Mutational analysis of a nanobody designed against actin-related protein 2/3 complex subunit 5

The target was actin-related protein 2/3 complex subunit 5 from Arthropoda: MRTTSGRTTAWTAPQSGPDETEITTLLTQGKVVEALLSALQNAPLRCKNQIVKDHALNITLRVLLSIKSTQIDQAIDTVDQNDLIDVLMKYIYRGFEIPSEGSSGHLLQWHEKAFAKGGVGCIVRVLSDTNRA

The starting nanobody (numbered sequentially, not by an antibody scheme) was: EVQLVESGGGVVQPGGSLRLSCAASGFTFSDYSMYWYRQAAGIERELIASINSRGTGSYVDSVKGRFTISRDNSENTMYLQMNSLRAEDTGLYYCATYLIRRGRLVDVWGQGTLVTVSS

A model of the two together, with the target as the first chain:
């Protein structure tokens, strides 16, 4: 449920990214898909502060890689239903930039499943969009 | 056996300067983004500066203009030059990096170096 407070505030795009405490709590409770949605919905894509973006990246990748391979299809369906596949793919591509000891298979599974939903168009949009993860 | 070892912390007066070092071993240092975190008493550890593999640094607003992150890939060492230090900069400073191991994001941390800014 979206919060509609009685207070009227000036519209501003979110600048701080995901709430790490909330996401950590969700992960501890085993609510991994909820944690992923919270991270993707609050992605600071238009923020110019790279520290904020790096922090959000680390939170989001920790969530993404905490989701078991057997849960990825359900998570992808939920992300797609919320129109967040492009955001997810941006983070998958950022994850490929992180050095990997051994297999990168988990991120490759995420890429395969996200590609199945978003197609080549998603990849083109992710690589060409200036609002980076 | 990835290892990070911080040094250079100490006691300094407000307005003073310190240079922290983070010596890295056990990985190809030049491929990794590196990070400085700090932790004040009773507060969660916070990311304050980062530097990517190409040497581009980034900062939180509270340290921007006062702190400079840098790296020397030939010495496998990252630095944090801290100028114009304030009492609120007091805390334990950690260097960190991240890698993916067996499909999971793995943090690597140093032990931390203590910075005390007191008058």
């Amino acid at each position: 449920m979206r919060t509609t407070s009685g207070r009227t505030t000036a519209w501003t795009a979110p600048q701080s990214g995901p709430d790490e405490t909330e996401i950590t709590t969700l992960l501890t409770q085993g609510k991994v898909v909820e944690a992923l949605l919270s991270a993707l919905q609050n992605a600071p894509l238009r923020c110019k502060n790279q520290i904020v973006k790096d922090h959000a990246l680390n939170i989001t990748l920790r969530v993404l890689l905490s989701i078991k391979s057997t849960q990825i299809d359900q998570a992808i369906d939920t992300v797609d239903q919320n129109d967040l596949i492009d955001v997810l793919m941006k983070y998958i591509y950022r994850g490929f930039e992180i050095p990997s000891e051994g297999s990168s298979g988990h991120l490759l599974q995420w890429h395969e499943k996200a590609f199945a939903k978003g197609g080549v168009g998603c990849i083109v949009r992710v690589l060409s969009d200036t609002n980076r993860a | 056996e990835v290892q990070l070892v911080e040094s250079g912390g100490g006691v300094v007066q407000p307005g003073g300067s310190l240079r922290l070092s983070c010596a890295a071993s056990g990985f190809t240092f030049s491929d990794y983004s590196m990070y400085w975190y700090r932790q004040a008493a009773g507060i969660e550890r916070e990311l304050i500066a980062s530097i990517n593999s190409r040497g581009t640094g980034s900062y939180v607003d509270s340290v921007k203009g006062r702190f400079t992150i840098s790296r020397d890939n030939s010495e496998n060492t990252m630095y944090l030059q801290m100028n114009s230090l304030r009492a609120e900069d007091t805390g334990l400073y950690y260097c960190a990096t991240y890698l993916i191991r067996r499909g999971r994001l793995v943090d690597v941390w140093g032990q931390g170096t203590l910075v005390t800014v007191s008058s």

All structures and binding outcomes were computational predictions, and none was tested experimentally.

The first step combined Arg102Asp and Leu105Tyr in the binder's CDR3, and the predicted grip on the target loosened. In the parent sequence, meaning the best design so far, Arg102 had only grazed target Glu101, whereas Leu105 had rested against target Leu61 and Arg62. The variant could not be placed reliably, and this step did not separate the two mutations. Neither was kept.

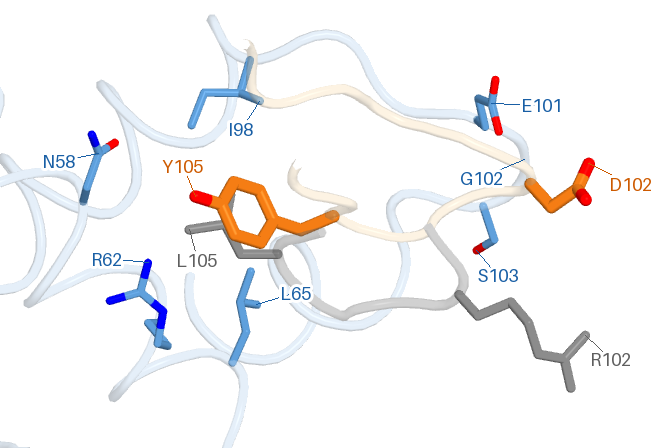
Arg102Asp and Leu105Tyr are overlaid on the parent pose, with old side chains in gray, new ones in orange and target residues, including Arg62 and Glu101, in blue. Dashes in these pictures mark polar contacts in a single prediction; the text counts only contacts that most of the models share.

In step 2, the binder was modified through Tyr98Asn and Leu99Ile, and its predicted affinity fell sharply. These CDR3 residues had lain against target Asn58 and Glu101, respectively. Loss of the aromatic ring, new branching near the backbone, or both may have disturbed that packing, although the new contacts were unresolved. The parent sequence was retained.

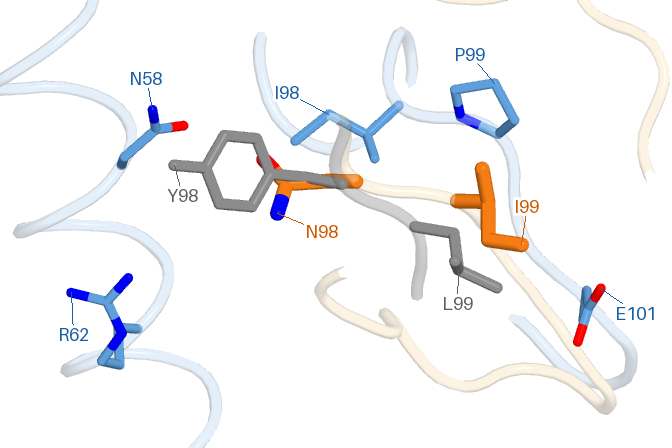
Tyr98Asn and Leu99Ile are overlaid on the parent pose near target Asn58, Pro99 and Glu101.

In step 3, Leu105Tyr alone performed far worse against the target than the parent sequence in the model, and was rejected. Leucine had supplied a compact, nonpolar surface to target Leu61 and Arg62. The larger, hydroxyl-bearing ring probably fitted poorly against this helix.

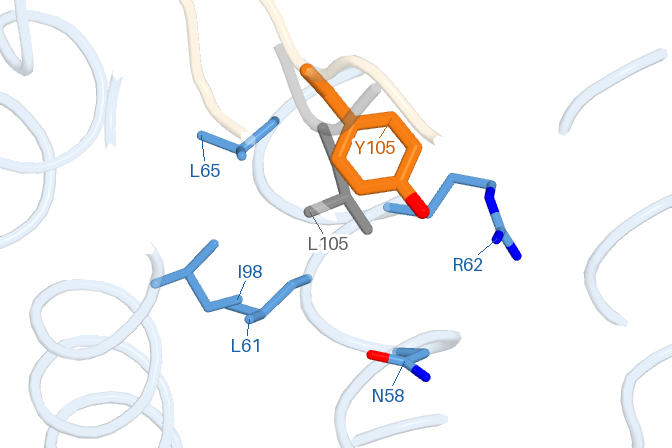
Leu105Tyr is overlaid on the parent pose beside target Leu61, Arg62 and Leu65.

Taken alone in step 4, Arg102Asp gave a variant expected to bind less tightly than the parent sequence, and it was not adopted. The arginine had made only marginal contact with target Glu101. An acid near that glutamate may have been unfavorable in this background, but no dependable pose was available to support the idea.

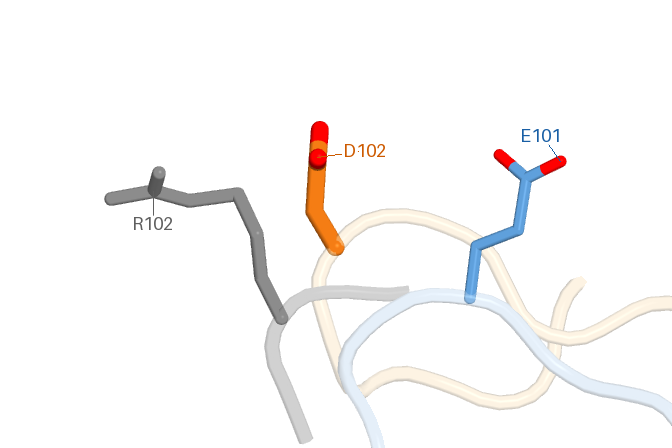
Arg102Asp is shown with target Glu101.

According to the prediction for step 5, the Tyr98Phe variant bound worse than the parent sequence. Phenylalanine preserved the ring of the residue that had met target Asn58 and removed only its hydroxyl. That group therefore seemed to contribute, although no hydrogen bond from it to the target had been identified. Tyrosine was retained.

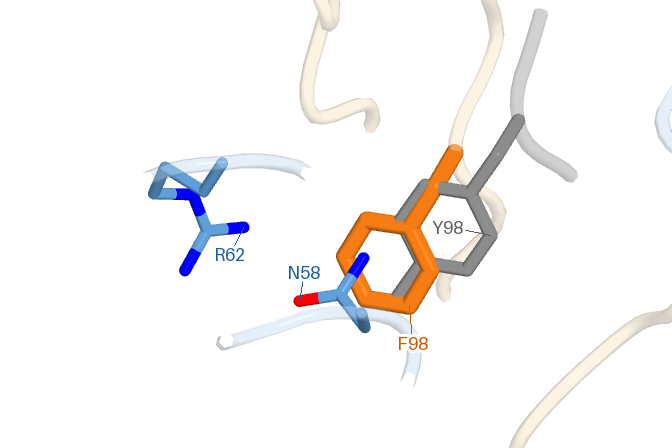
Tyr98Phe is shown with target Asn58 and Arg62.

With Arg104Glu in step 6, the complex was predicted to form less readily, and the mutation was set aside. Arg104, in CDR3, had only brushed target Leu65, and the glutamate variant had no reliable placement. So slight a contact did not explain the cost of reversing the charge.

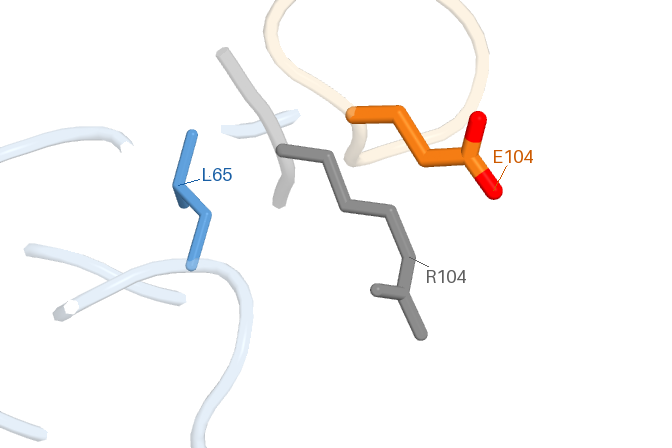
Arg104Glu is shown with target Leu65.

Step 7 introduced Tyr98Leu, and the modelled grip on the target loosened. Leucine remained hydrophobic but lacked both the flat ring and the polar tip of tyrosine. Its contacts were uncertain, but the result suggested that hydrophobicity alone was insufficient beside target Asn58. The parent sequence was unchanged.

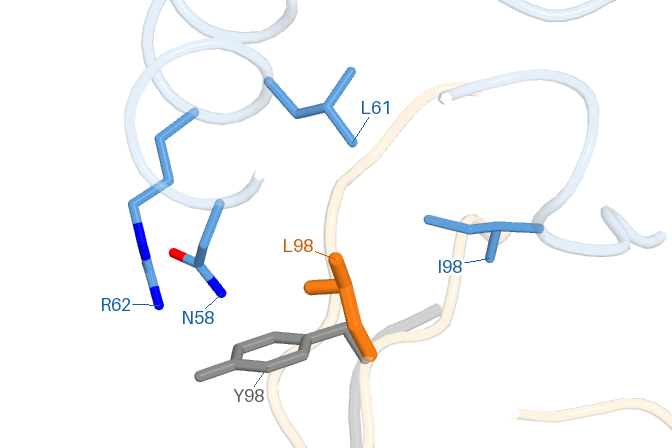
Tyr98Leu is shown with target Asn58, Leu61, Arg62 and Ile98.

In step 8, the binder was altered through Asp31His in CDR1 and Ser58Gly in CDR2, and its computed affinity fell. Asp31 had been at the fringe of the interface near target Pro99, while Ser58 had sat against target Gln50 and Ile51. Glycine removed that small side chain and may have made the backbone more flexible. The variant's pose was uncertain, however, and the loss could not be assigned to either mutation. Both were discarded.

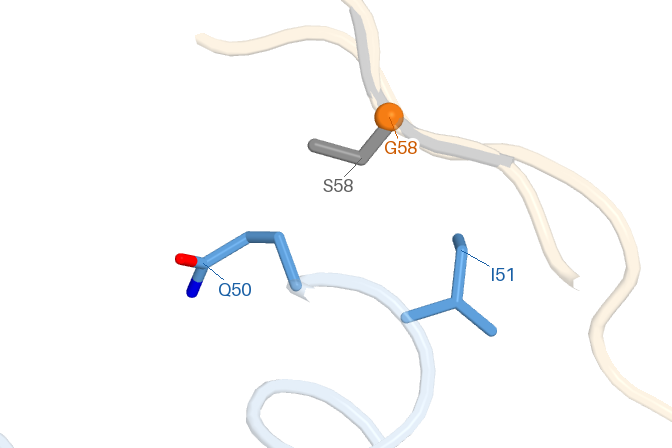
Ser58Gly is overlaid on the parent pose beside target Gln50 and Ile51.

The Arg101Ile variant of step 9 was predicted to perform far worse against the target than the parent sequence. Binder Arg101, in CDR3, had formed a salt bridge with Glu101 in a target loop. No trustworthy pose emerged, but a short, uncharged isoleucine cannot pair with a carboxylate, so loss of the salt bridge was the likely cause. Arginine was kept.

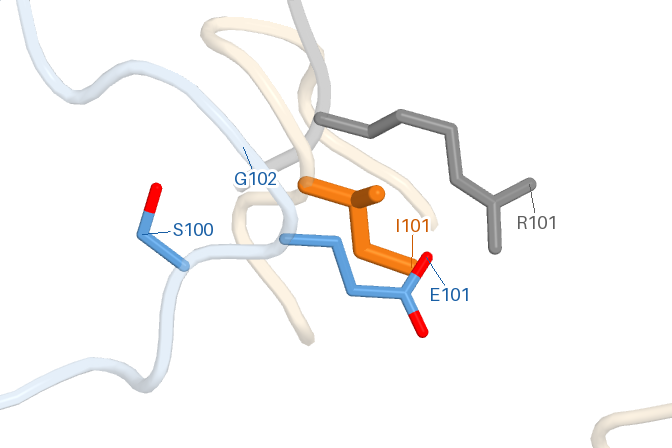
Arg101Ile is overlaid on the parent pose near target Ser100, Glu101 and Gly102.

Taken together in step 10, Ser58Tyr and Tyr98Phe gave a variant expected to bind less tightly than the parent sequence. The first put a bulky ring where serine had met target Gln50 and Ile51, and the second again removed the hydroxyl from the residue facing target Asn58. The new contacts could not be determined. Because Tyr98Phe had been unfavorable by itself, the step said little about Ser58Tyr, except that it did not make up the loss. Neither was carried forward.

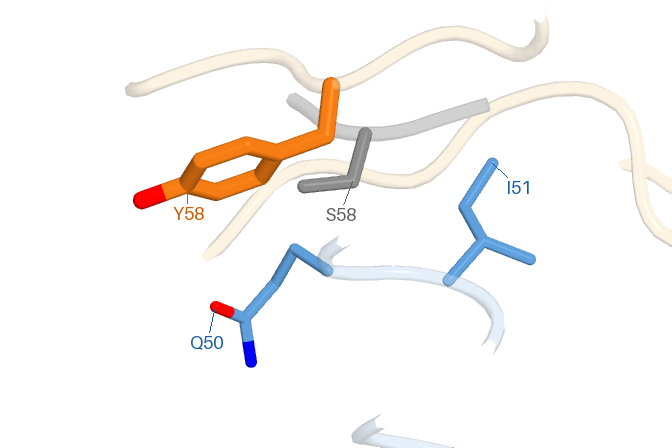
Ser58Tyr is shown with target Gln50 and Ile51.

According to the prediction for step 11, the Leu105Ala variant bound far worse than the parent sequence, and it was rejected. Although the model did not settle on a pose, a methyl group was presumably too short to reach target Leu61 and Arg62 as leucine had. Together with the tyrosine result, this suggested a site that needed a nonpolar side chain of intermediate size.

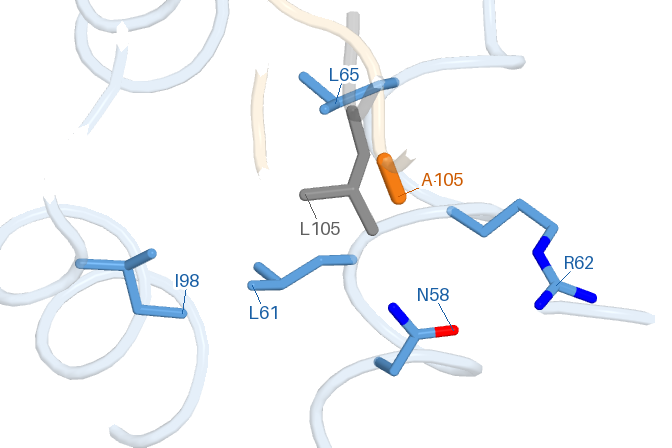
Leu105Ala is shown with target Asn58, Leu61, Arg62 and Leu65.

When the binder underwent Tyr98Arg and Ile100Leu in step 12, the complex was predicted to form far less readily. Ile100, in CDR3, had nestled among target Leu65, Ile98 and Ser100, and its backbone had hydrogen-bonded to the backbones of target Pro99 and Glu101. Leucine, which branches farther from the main chain, may have upset this fit. Arginine at position 98 also replaced the ring beside target Asn58 with a positive charge not far from target Arg62. With no reliable pose, the two effects could not be separated, and both mutations were dropped.

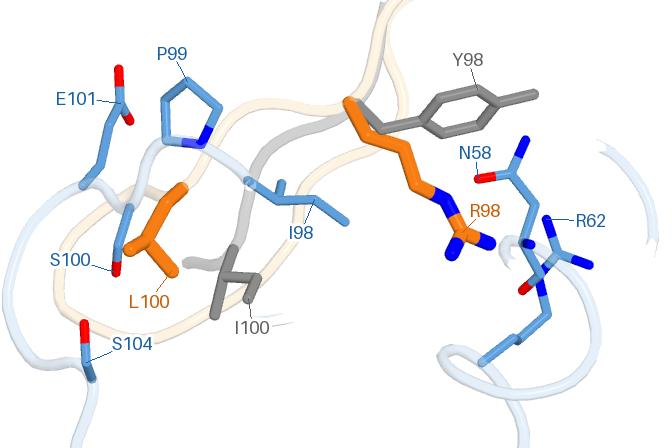
Tyr98Arg and Ile100Leu are overlaid on the parent pose near target Asn58, Arg62, Ile98, Pro99 and Ser100.

Step 13 tested Tyr98Glu, and the predicted grip on the target loosened markedly. The glutamate could not be positioned with confidence, and any attraction to nearby target Arg62 apparently failed to replace the packing of tyrosine on target Asn58. The loss exceeded that with phenylalanine or leucine, perhaps because a charged group is costly to withdraw from water. Tyrosine again remained.

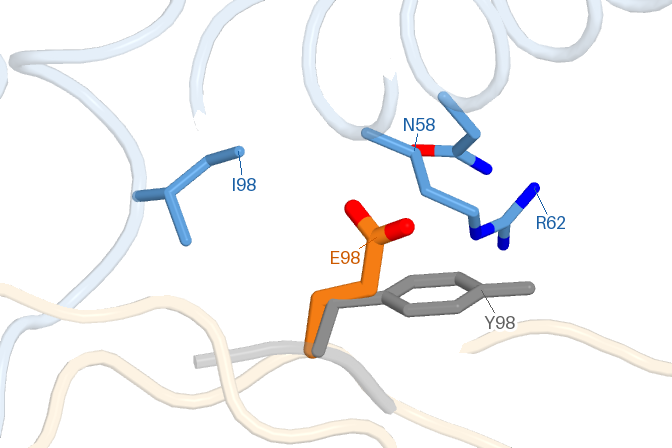
Tyr98Glu is overlaid on the parent pose beside target Asn58, Arg62 and Ile98.

In step 14, the binder was modified through Tyr59Val in CDR2, and its predicted affinity fell. Tyr59 had made only glancing contact with target Asn49 and Ile51, and the contacts of valine were unresolved, so the interface offered no clear explanation. The ring may have helped to position its binder neighbors Ser58 and Val60, both of which lay against target Ile51. The mutation was not kept.

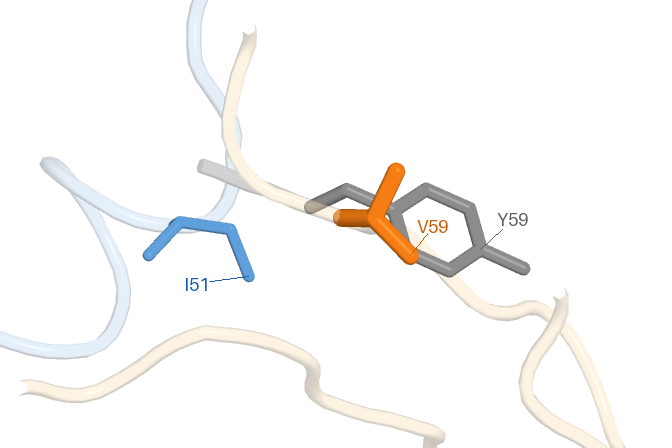
Tyr59Val is shown with target Ile51.

The variant of step 15, carrying Ser33Asn in CDR1 and Arg102Asp in CDR3, was predicted to perform far better against the target than the parent sequence. Where Arg102 had scarcely reached target Glu101, Asp102 formed a backbone-to-backbone hydrogen bond with it. Position 33 had no stable target contact as either serine or asparagine. Since Arg102Asp alone had been unfavorable in step 4, the gain depended on Ser33Asn, either by itself or in combination with the aspartate. Asparagine may have acted within the binder to steady the shape of CDR3, although the contacts did not establish this. The double mutant became the parent sequence.

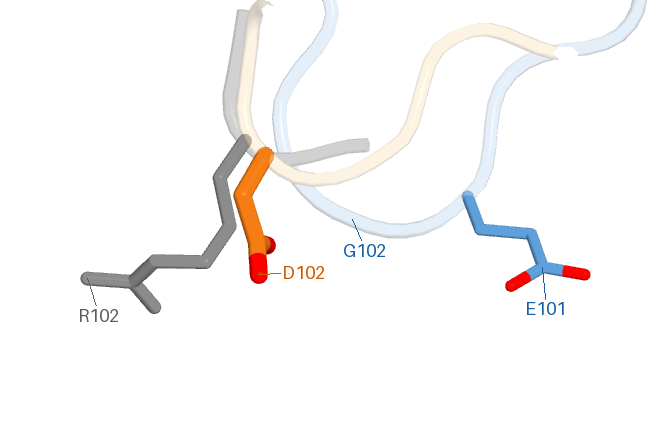
Arg102Asp is shown with target Glu101 and Gly102.

Taken together in step 16, Ile100Leu and Arg101Tyr gave a variant expected to bind far less tightly than the new parent sequence. Tyrosine could not reproduce the salt bridge to target Glu101, and leucine changed the shape of the residue lodged against target Leu65, Ile98 and Ser100. The variant had no dependable pose. Its outcome agreed with the earlier loss of Arg101, but the share due to Ile100Leu was unknown. Both mutations were rejected.

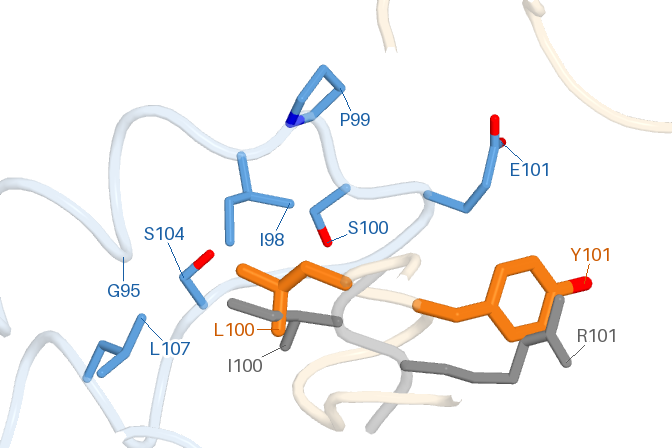
Ile100Leu and Arg101Tyr are shown with target Ile98, Pro99, Ser100 and Glu101.

According to the prediction for step 17, the Arg104Glu variant bound better than the parent sequence, and the mutation was carried forward. Glutamate, like arginine before it, only skimmed target Leu65. The new contact arose elsewhere, as binder Asp102 gained a hydrogen bond to the backbone of target Ser103. The same mutation had been unfavorable in step 6, before Asn33 and Asp102 were present. Its benefit was therefore probably indirect, perhaps through a change in the charge balance of CDR3 that freed Asp102 to turn toward the target.

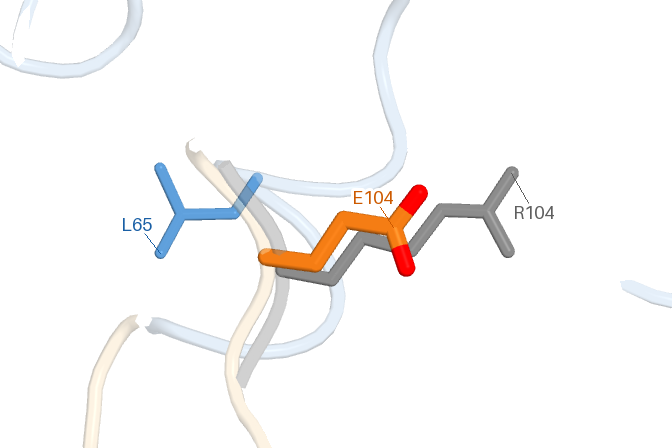
Arg104Glu is shown beside target Leu65.

When this parent sequence underwent Leu105Tyr in step 18, the complex was predicted to form far less readily. Leu105 had by then lain against target Asn58, Leu61 and Arg62, with a hydrogen bond from its backbone to Arg62. The tyrosine variant could not be placed reliably, as in step 3, which suggested that the ring remained too bulky despite the changes nearby. Leucine was retained.

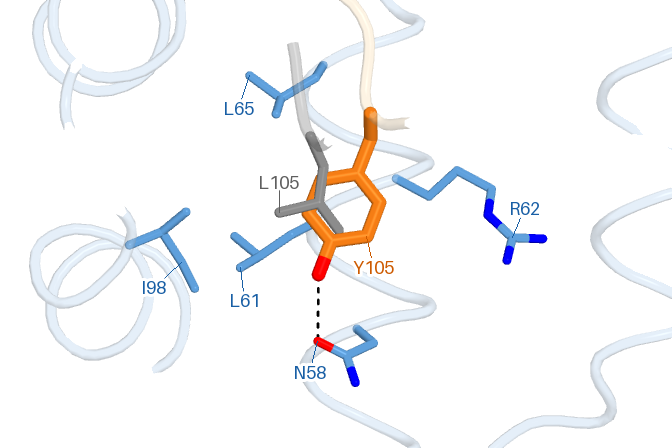
Leu105Tyr is shown with target Asn58, Leu61, Arg62 and Leu65.

The best design was that of step 17, which carried Ser33Asn, Arg102Asp and Arg104Glu. It was predicted to bind far better than the starting nanobody, and its interface was modelled with confidence. Its sequence was: EVQLVESGGGVVQPGGSLRLSCAASGFTFSDYNMYWYRQAAGIERELIASINSRGTGSYVDSVKGRFTISRDNSENTMYLQMNSLRAEDTGLYYCATYLIRDGELVDVWGQGTLVTVSS

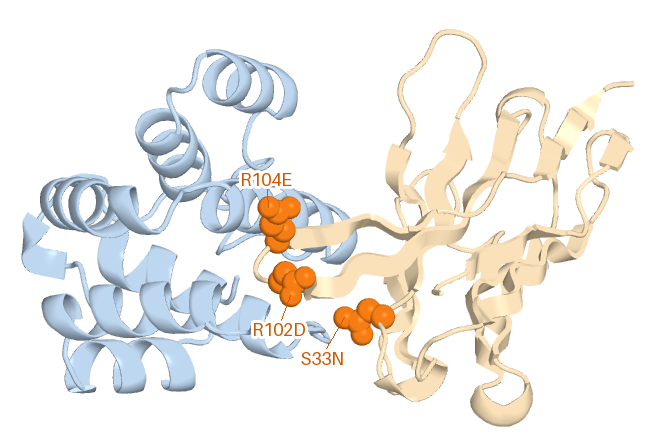
The final complex is shown with the target in pale blue, the binder in pale orange and the side chains introduced by Ser33Asn, Arg102Asp and Arg104Glu as orange spheres.

Overall, the predictions favored a binder whose CDR3 engaged both the target helix around Asn58 to Leu65 and the target loop from Ile98 to Ser103. Against the helix, they favored tyrosine at binder position 98, with both ring and hydroxyl, and a medium-sized aliphatic leucine at 105, while binder Asp107 formed a salt bridge with target Arg62. Along the loop, they favored keeping binder Ile100 for packing and backbone hydrogen bonds, and a positively charged Arg101 opposite target Glu101. Binder Asp102 and Gly103 extended the backbone pairing to target Glu101 and Ser103, respectively, and Gly103 also hydrogen-bonded to target His106. Acids at binder positions 102 and 104 were favored only in designs that also carried Asn33, and each was unfavorable as a lone change to the starting sequence.

Outside CDR3, binder Tyr32 met target Pro99, binder Tyr35 and Ser50 engaged target Asp54, and binder Leu47, Ser58 and Val60 gathered around target Ile51. Of these binder residues only Ser58 was varied, and never alone, so their requirements remained open. The predictions argued against replacing Tyr98, against a much larger or smaller side chain at 105, against removing the charge at 101, and against trimming Tyr59 to valine.